Student: The target is a pullulanase from Bacillales, possibly just one domain of it: MLAISSYTVEQIRDPFGIIAGNRYEFMINLEIPEEDELYSENGVSVRAVVKEADGEVSIVTYDVMETTTQRILEFDLEDDEEEELAAFCKEHLPEG

The starting design is a 64-residue minibinder: MKPKNSEERRRRRRLIRRYRDIIESAFEENPEAVKKLLQSSDVDDEIRSELFVVVSKLEERLSQ

Where do they meet?

Tutor: The binder's N-terminal loop runs along the target's acidic E74 to E78 stretch, with its first helix near target D63. Its third helix crosses the target's strands and reaches the loop from I12 to I19, where side chains from all three helices surround target F16. Every structure and binding outcome here is computed, not measured.

Student: In the first trial, what affinity change is expected from the binder replacements F27M and E46A?

Tutor: None to speak of. M27 still rests against target F16, as the phenylalanine does. A46 gives up a hydrogen bond to target T61 and only grazes target V60, which suggests that bond is dispensable. The starting design remains the running best.

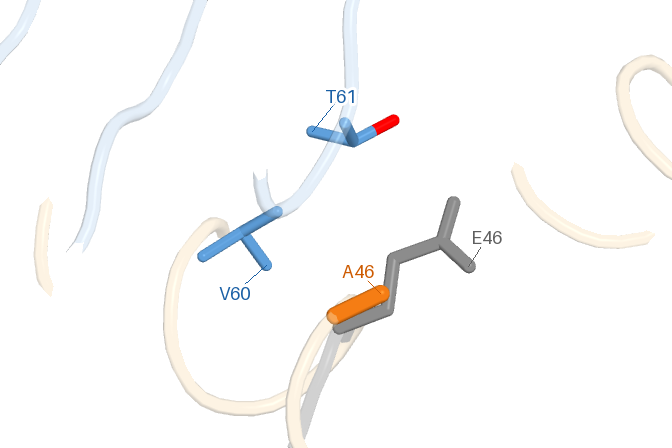
E46A beside target V60 and T61, with the old side chain gray, the new one orange and target residues blue. Throughout, dashed lines are the polar contacts of just the one model drawn; the text counts only contacts that most of the models share.

Student: Is the variant with M1D, K2A, R9F and E46P a predicted improvement over the running best?

Tutor: No, it's a large step backward, with no reliable placement on the target. Among the side chains replaced, M1 nestles against target L38, V64 and F75, while K2 and R9 pair with target acids. Losing positive charge here could hurt, as could a proline in a helix, but the four effects can't be separated.

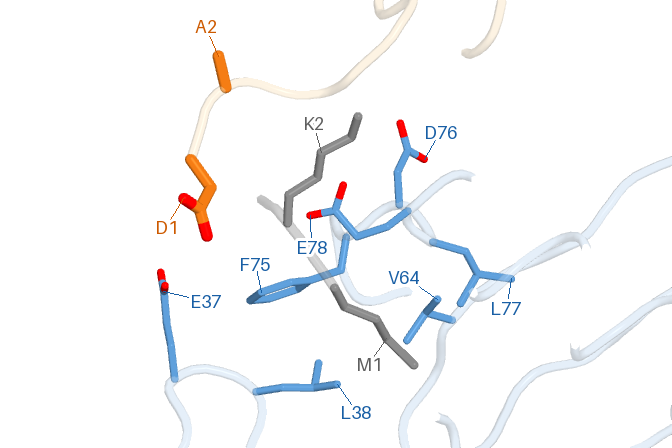
M1D and K2A laid onto the earlier design's pose, near target L38, F75, D76 and E78.

Student: Suppose F27K and E46R are introduced. What happens to binding?

Tutor: It is predicted to weaken. K27 has no lasting contact, and binder P31 and F52 also lose touch with target F16. R46 hydrogen-bonds to the backbone of target V60 instead of to T61. Since methionine is tolerated at 27, the charge may be disturbing a nonpolar cluster, though R46 could share the blame.

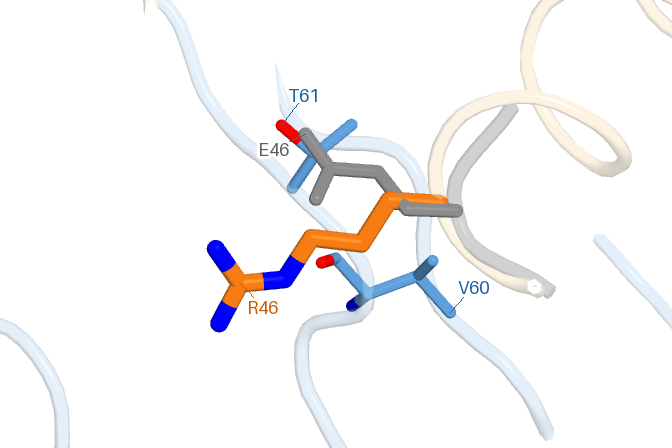
E46R near target V60 and T61.

Student: Is the variant with E59M and E60R predicted to bind more strongly?

Tutor: Yes, it appears to, and it becomes the running best. Binder E60 sits near target E10, like charge against like, whereas R60 forms a salt bridge with it. M59 keeps the contact with target P15 using a less polar side chain. Turning repulsion into attraction is a plausible reason, although both replacements may contribute.

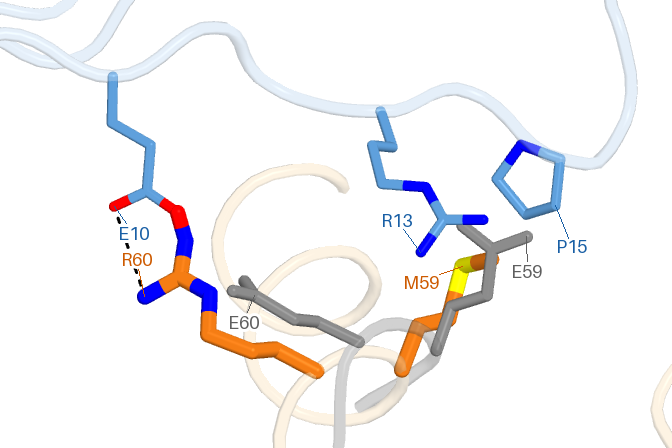
E59M and E60R with target E10, R13 and P15.

Student: Up, down or flat: predicted binding after L38D and S49W?

Tutor: Far down, and the complex has no trustworthy arrangement. Binder L38 lies against target F16, a poor neighbor for aspartate. S49 hydrogen-bonds to target R23 from a spot that may be too tight for tryptophan. Either could be responsible.

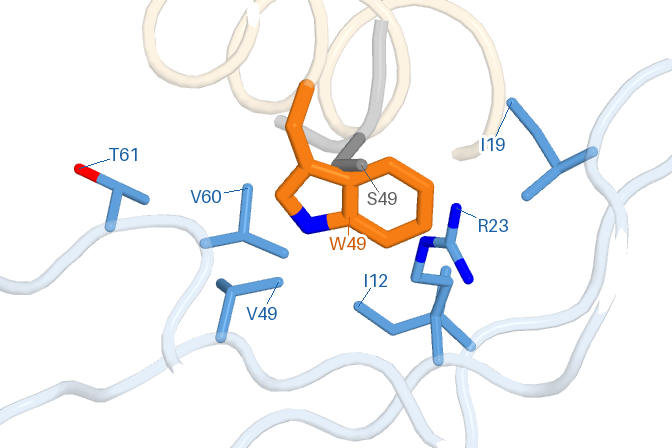
S49W among target I19, R23, V49 and V60.

Student: What is the expected affinity change with R18A and K35R?

Tutor: Essentially none, so the running best stands. Binder position 18 has no consistent target contact with either side chain. R35 leans on target F16 just as lysine does, probably through the carbon stretch that both possess.

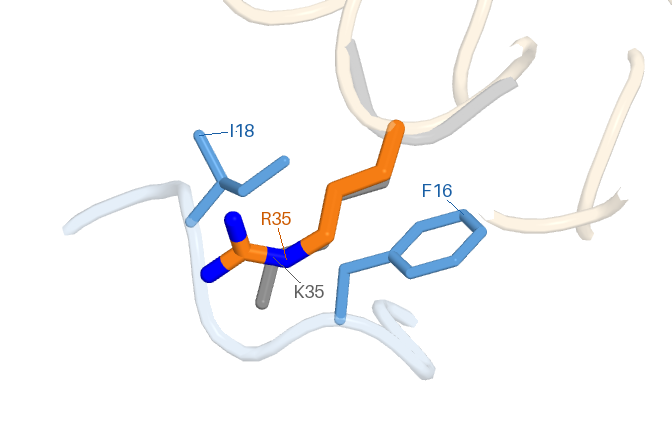
K35R beside target F16 and I18.

Student: Do M1R and V55A improve on the running best?

Tutor: No, they're a predicted step backward. R1 forms salt bridges with target D36 and E81 and still touches target L38 and F75, but binder K2 loses its bridge to target E78. The smaller A55 hardly reaches target P15. Those losses may outweigh the new charge pairs.

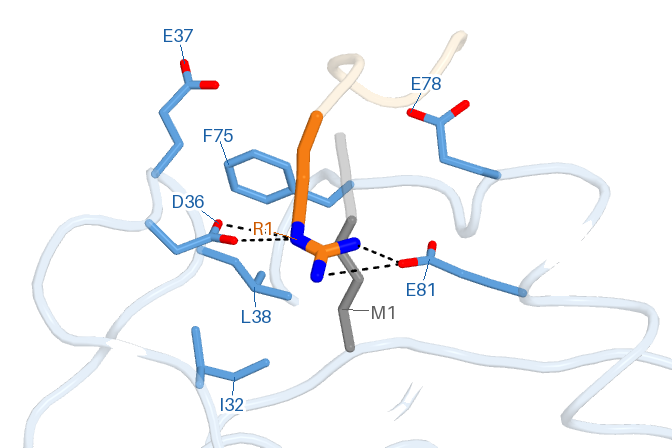
M1R near target D36, L38, F75 and E81, with the old binder laid onto the new pose.

Student: Suppose we introduce K35L and S56D. How does binding respond?

Tutor: It probably weakens, by the prediction. L35 touches target I18 as well as F16. D56 keeps the serine's contacts with target I12 and R13 and adds a salt bridge to the latter. These look like gains, so the contacts don't explain the result.

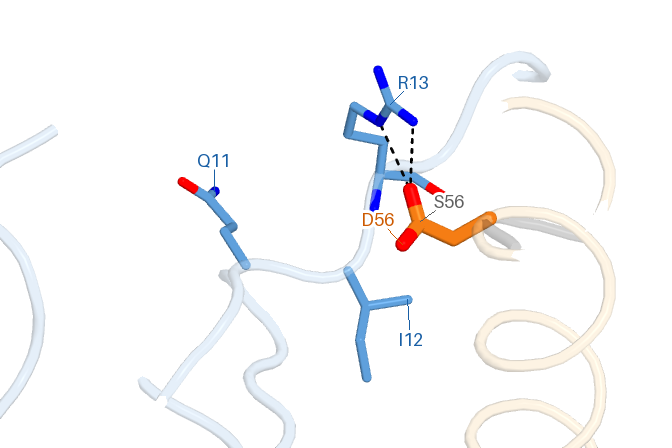
S56D with target Q11, I12 and R13.

Student: Are M1G and K2R predicted to strengthen binding?

Tutor: Yes, they appear to, and both are carried forward. G1 only brushes target E37, while R2 takes over the methionine's place against target L38 and F75 and bridges to target D36 and E81. The loop shifts by one residue: backbone hydrogen bonds to target D76 and E74 now come from binder P3 and N5 rather than K2 and K4. R1 makes similar bridges in a weaker variant, so the arginine's position in the loop may matter.

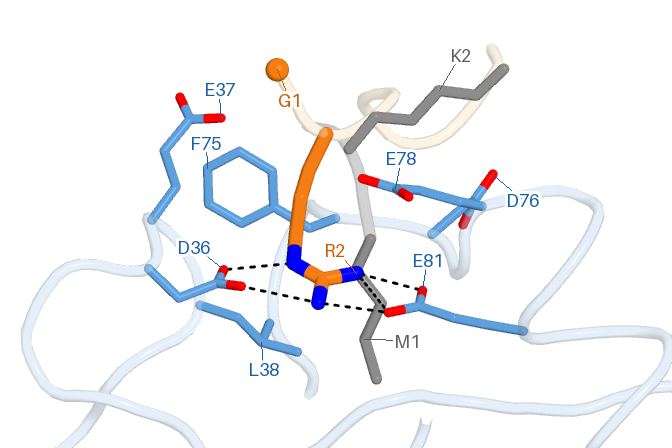
K2R and M1G near target D36, E37, L38, F75 and E81.

Student: Up, down or flat in the prediction: P3R, Q39E, D45E and S49A?

Tutor: Up, giving a new running best. R3 keeps the backbone bond to target D76 and adds a salt bridge with it. E39 touches target I18 as glutamine does. E45 pairs with target K51 but loses target R23, and A49 trades a hydrogen bond to that arginine for contact with target V60. More positive charge beside an acidic loop makes sense, but no single replacement can take the credit.

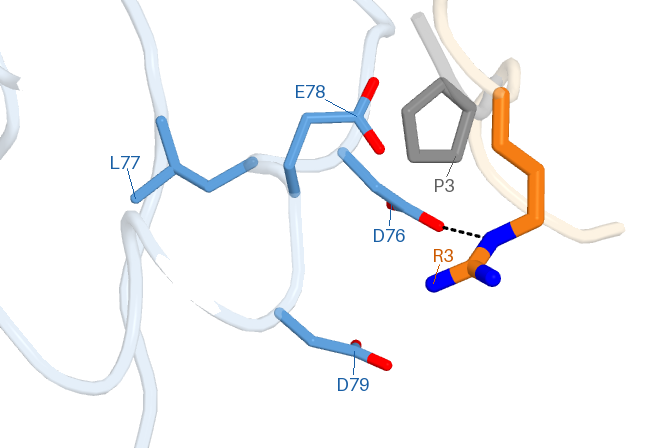
P3R beside target D76, L77, E78 and D79.

Student: What affinity change should we expect from V34F and F52Y?

Tutor: A large predicted decrease. F34 still meets target F16, and Y52 keeps its contacts with target D14, I18 and I19, even adding a hydrogen bond to D14. Nothing there explains the drop. Extra bulk or a buried hydroxyl might strain the fit.

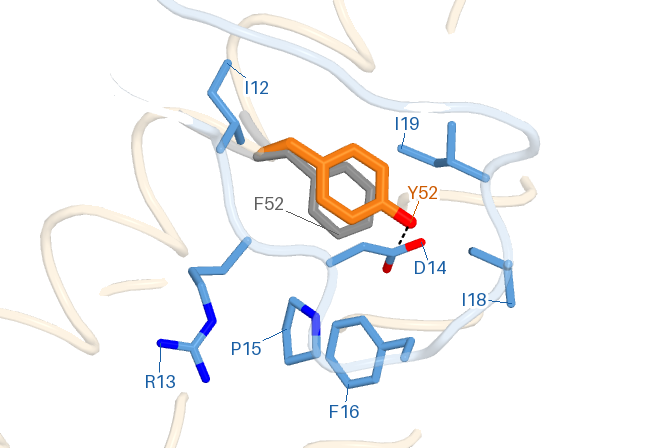
F52Y against target D14, F16, I18 and I19.

Student: Is the variant with R3Y and K35I an improvement?

Tutor: No, it's predicted to be a long way behind. Y3 loses both the salt bridge and the backbone bond to target D76. Binder R2 picks up that backbone bond, and binder N5 loses its own to target E74. I35 still touches target F16, so the rearranged loop is the more visible suspect.

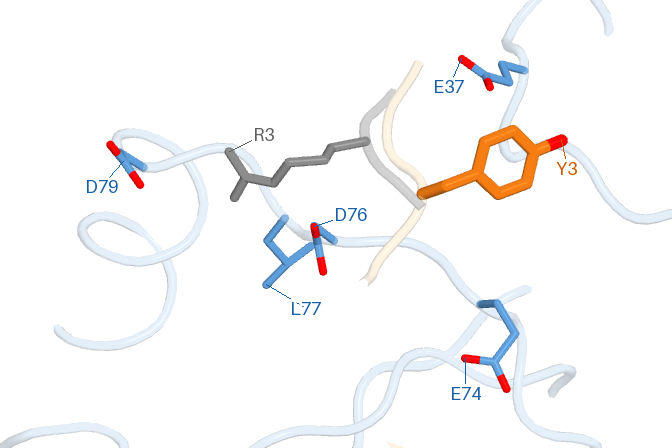
R3Y near target E37, E74 and D76.

Student: Suppose K35H and E50T go in. What becomes of binding?

Tutor: It is expected to weaken sharply. H35 contacts target F16 and I18. T50 loses the glutamate's salt bridge to target R47 and scarcely reaches target T61. That bridge may be worth more than relief from the like charge of target D63, though the histidine could also be costly.

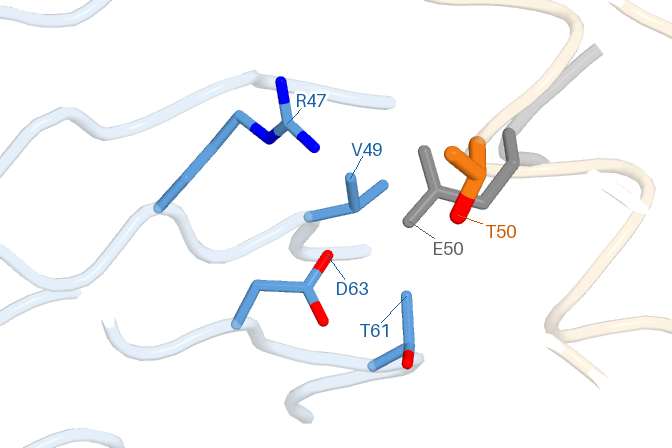
E50T near target R47, T61 and D63.

Student: Is the variant with R2L and N5I predicted to bind more tightly?

Tutor: No, it appears far weaker. L2 still lies against target L38 and F75 but cannot pair with target D36 or E81. I5 keeps the backbone bond to target E74 and loses the asparagine's hydrogen bonds to target F75 and D76. Nonpolar contact seems a poor substitute for these polar links.

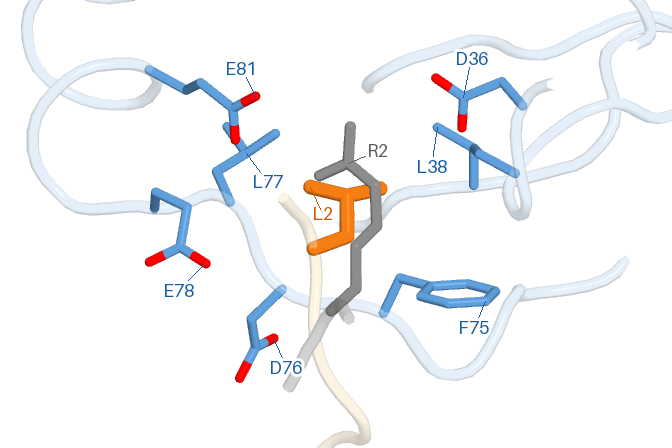
R2L among target D36, L38, F75 and E81.

Student: Up, down or flat: expected binding after R3I, V53L, K57Y and R60E?

Tutor: Steeply down. Three salt bridges disappear, from binder positions 3, 57 and 60 to target D76, E25 and E10 respectively. I3 keeps its backbone bond, and L53 touches target E25 as well as I12, but binder S56 loses its hydrogen bond to target R13. The combined loss of charge pairing is a likely cause.

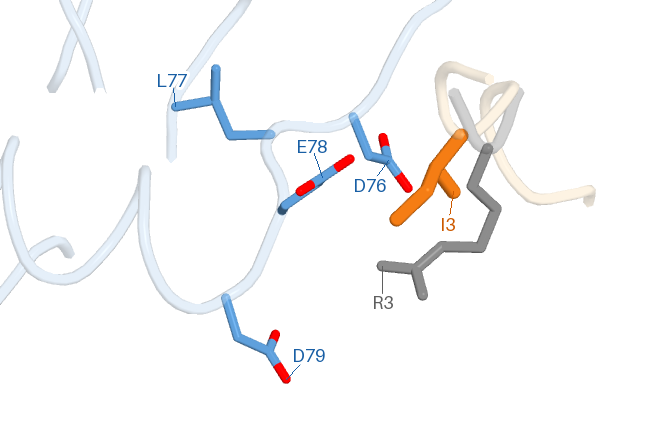
R3I beside target D76, L77 and E78.

Student: What is the expected affinity change for R2K, R3P, E45D and R60E?

Tutor: A large decrease. Neither K2 nor P3 holds on to the target, and binder N5 loses its backbone bond to target E74. D45 no longer pairs with target K51, and E60 again faces the like charge of target E10. Each residue appears in the starting design, but here they accompany G1, so the loop has neither methionine nor arginine to moor it.

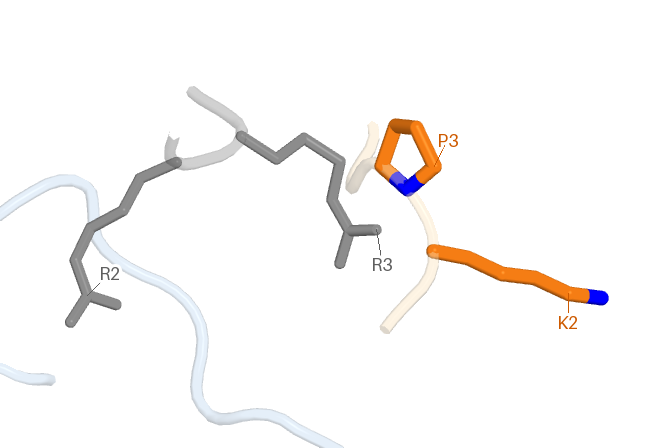
R2K and R3P, with the old binder laid onto the new pose and no target residue close enough to draw.

Student: Do R3P, N5S, F52L and K57R improve on the running best?

Tutor: No, they're a predicted step backward. P3 keeps the backbone bond to target D76 but not the salt bridge, while S5 preserves the asparagine's hydrogen bonds. L52 loses contact with target I18. R57 still pairs with target E25 but sits near the like charge of target R47. Several modest losses may be adding up.

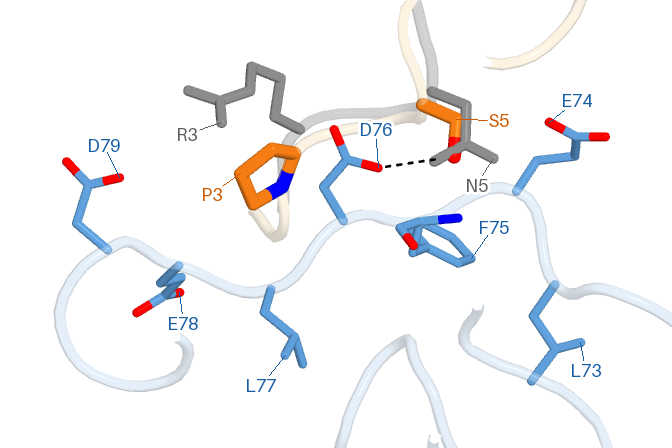
N5S and R3P along target E74, F75, D76 and E78.

Student: Which design comes out best overall?

Tutor: The one carrying M1G, K2R, P3R, Q39E, D45E, S49A, E59M and E60R. Its modelled interface is confident, and it is predicted to bind far better than the start: GRRKNSEERRRRRRLIRRYRDIIESAFEENPEAVKKLLESSDVDEEIRAELFVVVSKLMRRLSQ

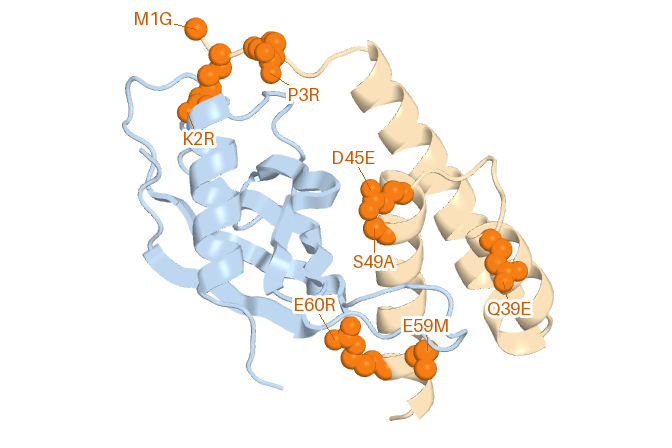
The whole final complex, with the target pale blue, the binder pale orange and side chains that differ from the start as orange spheres.

Student: So what does this target want from a binder?

Tutor: The predictions favor matched charges around a snug nonpolar patch, though every lesson comes from grouped replacements. In the binder's loop, they favor arginine at 2 for target D36 and E81, arginine at 3 for target D76, and a small hydrogen-bonding residue such as asparagine at 5. Binder R9, R10 and R13 face further target acids.

Along the third helix, they favor glutamates at 45 and 50 for target K51 and R47, lysine at 57 for target E25, arginine at 60 for target E10, and small residues at 49 and 56. Around target P15 and F16, they favor binder F27 or M27, V34, L38, F52, V55 and M59, with lysine or arginine at 35.

They discourage charge at binder 27 or 38, extra bulk at 34, 49 or 52, an acid at 60, and trading the loop's arginines for nonpolar residues. An added salt bridge or hydrogen bond alone is no assurance of better predicted binding.